The target was the T9SS C-terminal target domain-containing protein from Chlorobiota bacterium.

Target sequence: MKGLLRIEVPEGLVIKDTELLNLEGRQVKRFKKGLTVLKVSDIPASPYVLRINTSEGVFTEKVVVE

Starting nanobody, numbered sequentially along the chain: QVQLQESGGGLVQAGGSLRLSCAASGRTSRIFYIGWFRQAPGKEREFVATVDVGDGSTVYADFVKGRFTLSRDNAKNMVYLQMNSLKPEDTAVYYCGASIIRLGGTSEEAYKYWGQGTQVTVSS

In silico complex, binder last:
């Protein structure tokens, strides 16, 4: 579905916060603790990096907002 | 904790085939992706292929599409990379990785567990 990014995490892993970064590394949006469905409908269509800070470390992934 | 062990590397002539295996053990119920990356001397580790262990969907890097096939045996926590039509530029150490975050599966940084690697050498 357009305008949403979905994350799935295992039971017991806590999402502390999630950031959407542009390719220059600037934060363009920050998401609350625990969210696994991220609204990005207000974000210009482009590639980004999603940075997920969790109880078990930081995870990053390239994503495309369409 | 997840442990990964690669096997099946070796020396092969151009045009040949190899099958790599990745055995996952430990706390494997948390794994969303098991993927293959490779690193040639002097280069950064690059994505090759990954499989979502839940639904079986696969993603391949553009450079290997059509030549490599991922398959899995979830009951044994085994992932296989069948590599056909090998070229000298496929020469690298191949690493198996596991990711516990289900999002895209193609970024090295999302993989926190790694095997020791298996050497693939393709001679001309």
């Amino acid at each position: 579905m357009k305008g949403l990014l979905r994350i799935e995490v295992p039971e017991g892993l806590v999402i502390k916060d999630t950031e959407l970064l542009n390719l220059e590394g600037r934060q363009v949006k920050r998401f609350k603790k625990g969210l696994t469905v991220l609204k990005v409908s207000d974000i210009p269509a482009s590639p980004y990096v999603l940075r997920i800070n969790t109880s078990e470390g930081v995870f990053t992934e390239k994503v495309v907002v369409e | 904790q997840v442990q990964l062990q690669e096997s099946g590397g070796g020396l092969v002539q151009a045009g040949g085939s190899l099958r790599l295996s990745c055995a996952a053990s430990g706390r494997t119920s948390r794994i969303f992706y098991i993927g293959w990356f490779r690193q040639a001397p002097g280069k950064e580790r690059e994505f090759v292929a990954t499989v979502d262990v839940g639904d079986g969907s696969t993603v391949y890097a553009d450079f290997v599409k059509g030549r490599f096939t991922l398959s899995r045996d979830n009951a044994k926590n085994m992932v296989y990379l069948q590599m056909n039509s090998l070229k000298p530029e496929d020469t690298a150490v191949y690493y198996c990785g596991a990711s516990i975050i289900r999002l895209g599966g193609t970024s090295e940084e999302a993989y926190k567990y790694w095997g020791q690697g298996t050497q693939v050498t393709v001679s001309s």

All structures and binding effects described here came from computational prediction, and none was measured.

## Design 1: position 100

Ile100 to Lys replaced a residue in the binder's CDR3 loop that rested against Pro10, Leu13 and Phe59 of the target. The substitution was predicted to be harmful. No reliable complex emerged, probably because a charged amine was poorly suited to this nonpolar patch.

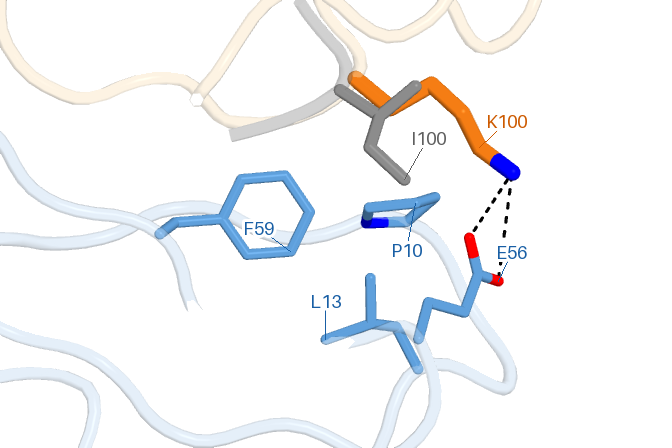
Ile100 to Lys near target Pro10, Leu13 and Phe59, with the old side chain gray, the new one orange and target residues blue. Dashes in these pictures mark polar contacts in a single prediction; a bond that most other predictions lack is treated as absent in the text.

## Design 2: position 105

Gly105 to Ser added a small side chain where the binder's backbone hydrogen-bonded to target Glu61. The predicted effect was negative, and the binder's placement became uncertain. Glycine can fit spaces and adopt backbone angles that other residues cannot, and either property may have mattered.

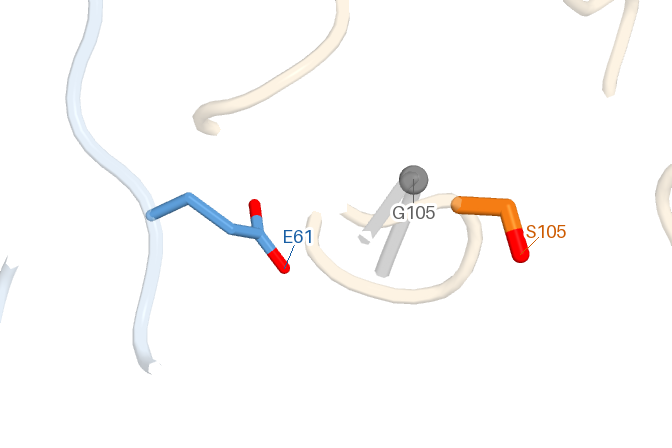
Gly105 to Ser beside target Glu61.

## Design 3: position 100

Ile100 to Val shortened the side chain touching target Pro10, Leu13 and Phe59. By the model, this design was less likely to bind than the parent sequence. It had no dependable pose, suggesting that nonpolar character was insufficient without isoleucine's reach.

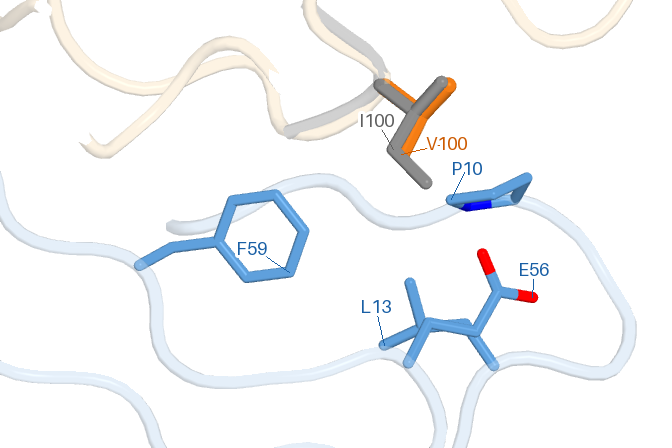
Ile100 to Val with target Pro10, Leu13 and Phe59.

## Design 4: positions 103 and 106

Leu103 to Val was paired with Thr106 to Arg. The leucine had lain against target Leu50, Glu61 and Val63, while the threonine hydrogen-bonded to Glu61 through backbone and side chain. The pair was predicted to be helpful and entered the parent sequence.

Val103 touched only Glu61, and Arg106 kept only the backbone bond, so the contacts did not explain the gain. A positive charge near Glu61 might have contributed, although no salt bridge appeared and neither substitution was tested alone.

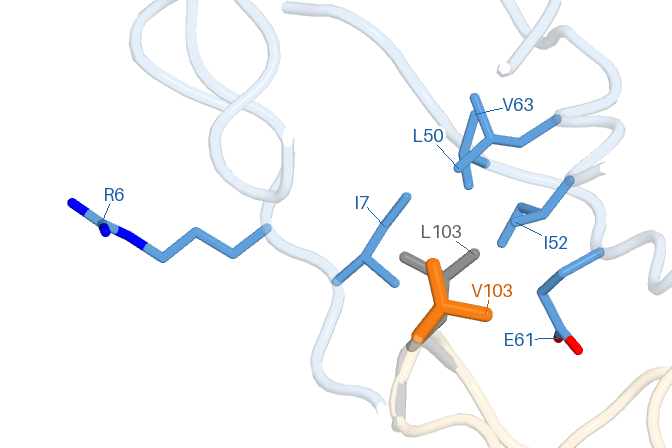
Leu103 to Val among target Ile7, Leu50, Glu61 and Val63.

## Design 5: position 105

Gly105 to Ile put a branched side chain on a backbone segment bonded to target Glu61. It was predicted to be severely damaging. The model could not settle on a complex, plausibly because isoleucine crowded or stiffened this part of the loop.

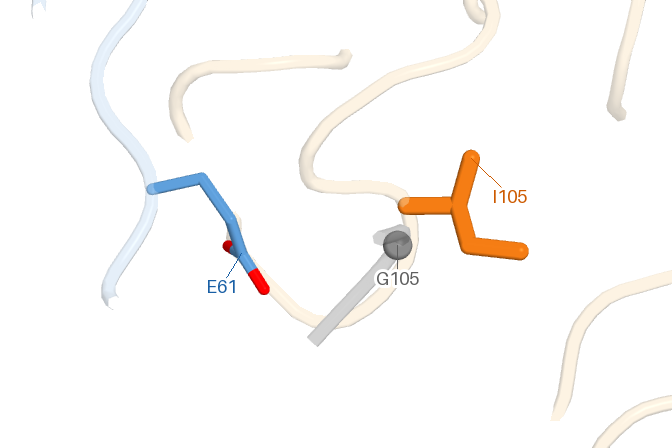
Gly105 to Ile next to target Glu61.

## Design 6: position 106

Arg106 to Ser removed a positive charge from a binder residue whose backbone bonded to target Glu61. Binding became less likely, by the model. Ser106 retained that bond, leaving no lost contact to account for the decline. Arginine may have offered a longer-range attraction to the glutamate.

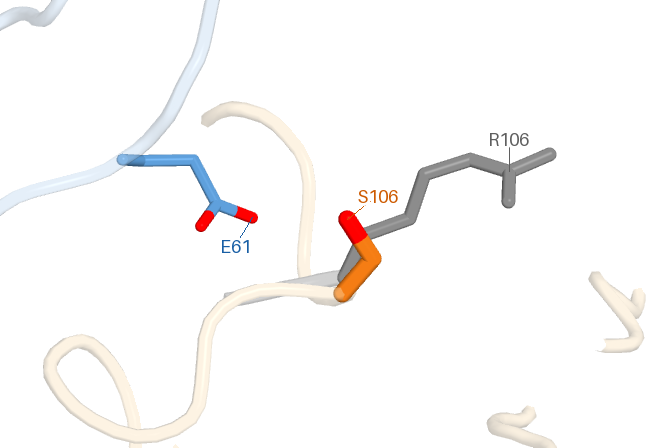
Arg106 to Ser alongside target Glu61.

## Design 7: positions 102 and 106

Arg102 to Ser accompanied Arg106 to Glu. Arg102 had lain along target Glu8, forming a salt bridge and a hydrogen bond between backbones, and Arg106 had its backbone bond to target Glu61. The predicted effect was strongly negative, with no credible binding arrangement. Serine could not supply the salt bridge, and Glu106 may have repelled Glu61, but their shares of the loss were unknown.

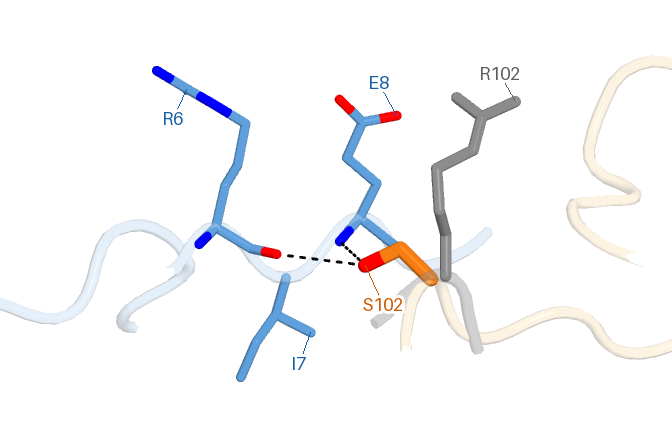
Arg102 to Ser near target Arg6, Ile7 and Glu8.

## Design 8: positions 101 and 102

Ile101 to Arg and Arg102 to Phe altered adjacent binder residues. The isoleucine had nestled against target Val9, Leu13 and Phe59, and the arginine had paired with target Glu8. This design was far less likely to bind, by the model, and its pose was unresolved. It placed charge at a nonpolar site and an uncharged ring at an acidic one, and either mismatch could have been responsible.

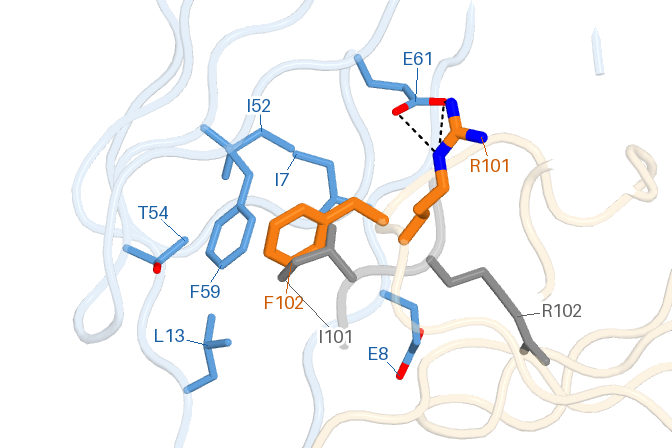
Ile101 to Arg and Arg102 to Phe with target Glu8, Leu13 and Phe59.

## Design 9: positions 102 and 104

Arg102 to His changed the salt-bridge partner of target Glu8, while Gly104 to His enlarged a residue that only grazed target Glu61. Together they were predicted to be very harmful. No trustworthy complex was obtained. Histidine, shorter than arginine and mostly neutral, was probably a poor partner for Glu8, though His104 may also have contributed.

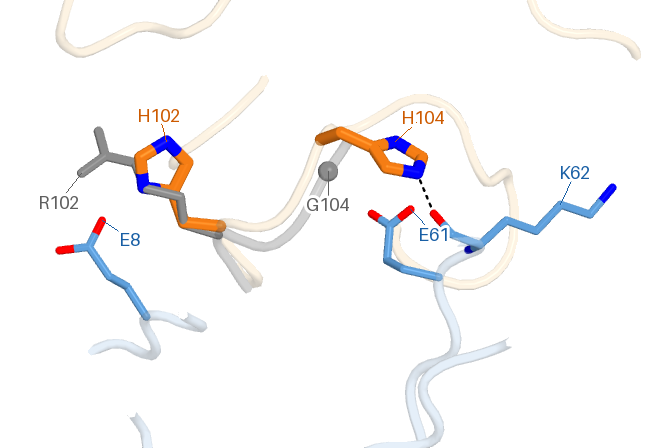
Arg102 to His and Gly104 to His near target Glu8, Glu61 and Lys62.

## Design 10: position 100

Ile100 to Phe offered an aromatic ring in place of the aliphatic contact with target Pro10, Leu13 and Phe59. The predicted effect was sharply negative, and the binder found no convincing position. Taken with the lysine and valine results, this suggested that the site selected for shape as well as hydrophobicity.

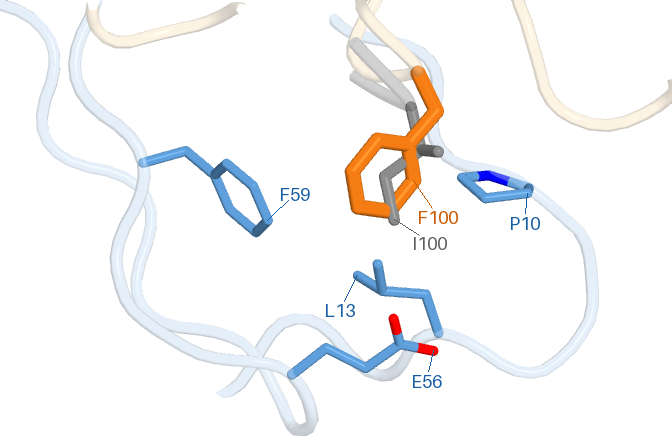
Ile100 to Phe facing target Pro10, Leu13 and Phe59.

## Design 11: position 105

Gly105 to Phe introduced a large ring at the binder's backbone contact with target Glu61. It was predicted to be highly damaging and gave no reliable pose. Serine had cost less than isoleucine or phenylalanine, consistent with a position that had little room for any side chain.

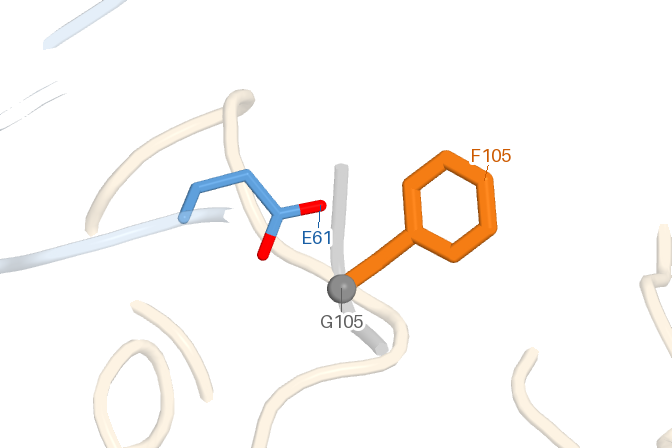
Gly105 to Phe by target Glu61.

## Design 12: positions 100 and 104

Ile100 to Val was combined with Gly104 to Pro. The isoleucine had contacted target Pro10, Leu13 and Phe59, whereas the glycine merely brushed target Glu61. By the model, binding was much less likely.

Val100 reached only Phe59, and Pro104 met target Leu5 and Val63. Binder Ile101 gained contacts with target Ile7 and Ile52, and binder Lys112 bonded to the backbone of target Glu56. However, binder Gly105 and Ser107 both let go of target Glu61, and Ser107 also lost its bond to the backbone of target Lys62. Proline may have bent the loop away from these partners, although valine had already been unfavorable alone.

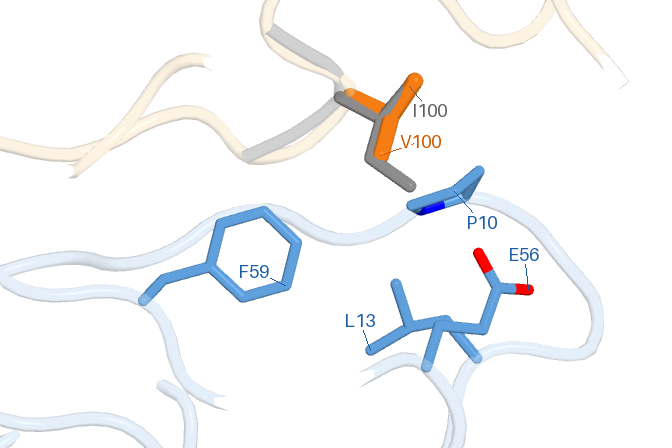
Ile100 to Val amid target Pro10, Leu13 and Phe59.

## Design 13: position 104

Gly104 to Leu added a nonpolar side chain where the binder had made only glancing contact with target Glu61. The substitution was predicted to be advantageous and was carried into the parent sequence.

Leu104 settled against target Glu61 and Val63, probably covering nonpolar surface that glycine had left open. Elsewhere, binder Lys112 gave up a hydrogen bond to the backbone of target Val58 and formed a salt bridge with target Glu56.

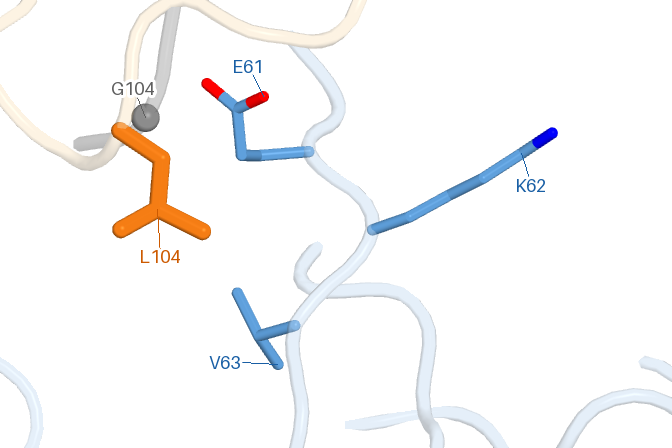
Gly104 to Leu with target Glu61, Lys62 and Val63.

## Design 14: positions 104 and 105

Leu104 to His and Gly105 to Val changed the binder's contact with target Glu61 and Val63 and the neighboring residue whose backbone bonded to Glu61. The combination was predicted to be very harmful, and no clear pose remained. Losing Gly105 might have sufficed, given the earlier substitutions there, but polar histidine may also have suited Val63 less well than leucine.

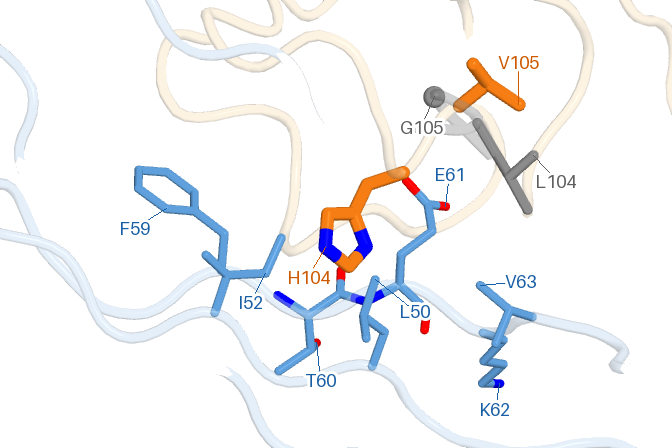
Leu104 to His and Gly105 to Val, laid onto the earlier design's pose, near target Glu61, Lys62 and Val63.

## Design 15: position 100

Ile100 to Val was tried in the current parent sequence, where the isoleucine touched only target Phe59. The predicted effect was strongly negative. The complex could not be placed with confidence, a larger loss than that contact readily explained. Isoleucine's shape may also have supported the loop's conformation.

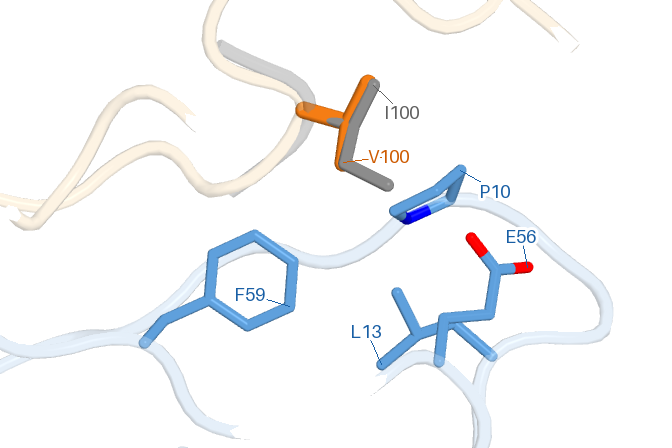
Ile100 to Val beside target Pro10, Leu13, Glu56 and Phe59.

## Design 16: position 109

Glu109 to Gln neutralized a binder residue that leaned on target Thr60 and shared a backbone hydrogen bond with it. The change was predicted to be helpful and was kept. Gln109 preserved the bond but lost the close packing, so direct contacts did not explain the gain. Removing a negative charge may have eased repulsion from target Glu61.

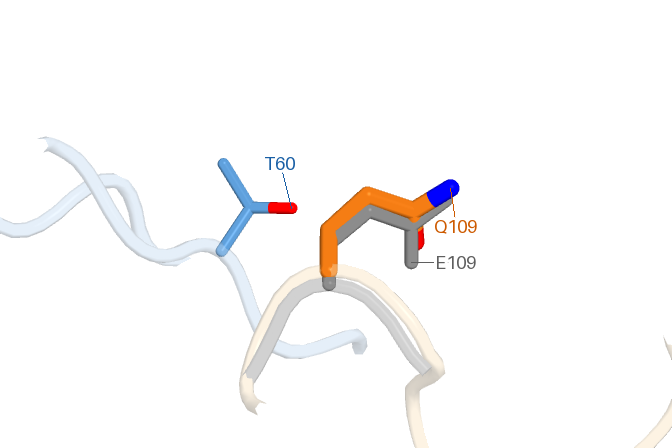
Glu109 to Gln at target Thr60.

## What the target favored

Design 16 was the best overall, carrying Leu103 to Val, Gly104 to Leu, Thr106 to Arg and Glu109 to Gln. Its interface was modelled confidently, and it was predicted to be far more likely to bind than the starting nanobody.

Final sequence: QVQLQESGGGLVQAGGSLRLSCAASGRTSRIFYIGWFRQAPGKEREFVATVDVGDGSTVYADFVKGRFTLSRDNAKNMVYLQMNSLKPEDTAVYYCGASIIRVLGRSEQAYKYWGQGTQVTVSS

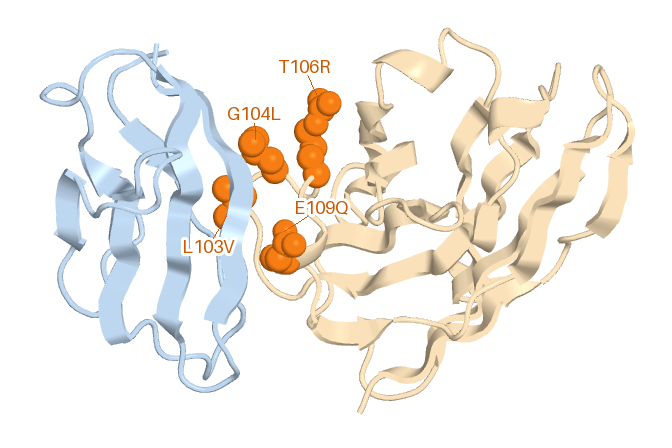
The final complex, with the target pale blue, the binder pale orange and side chains that differ from the start as orange spheres.

The predictions favored a CDR3 whose backbone gripped the target strand from Thr60 to Lys62. Binder residues 104 to 107 hydrogen-bonded to Glu61, Ser107 also engaged Lys62, and Gln109 and Ala110 paired with Thr60. Here the model preferred glycine at binder position 105, arginine over serine at 106, and glutamine over glutamate at 109.

Aliphatic binder side chains supplied much of the packing: Ile100 against target Leu13 and Phe59, Ile101 against Phe59, Val103 against Ile7 and Glu61, and Leu104 against Glu61 and Val63. Basic binder residues met the target's acids, with Arg102 bridging to Glu8, and Lys112 and Arg30 to Glu56. In CDR1, Arg30 also touched target Pro10 and Phe32 covered target Glu8 and Val9, though neither was varied.

The predictions argued most clearly against replacing binder Gly105 or making Ile100 smaller, aromatic or charged. On the weaker evidence of paired substitutions, they also disfavored losing Arg102 or placing arginine at 101, proline or histidine at 104, or glutamate at 106.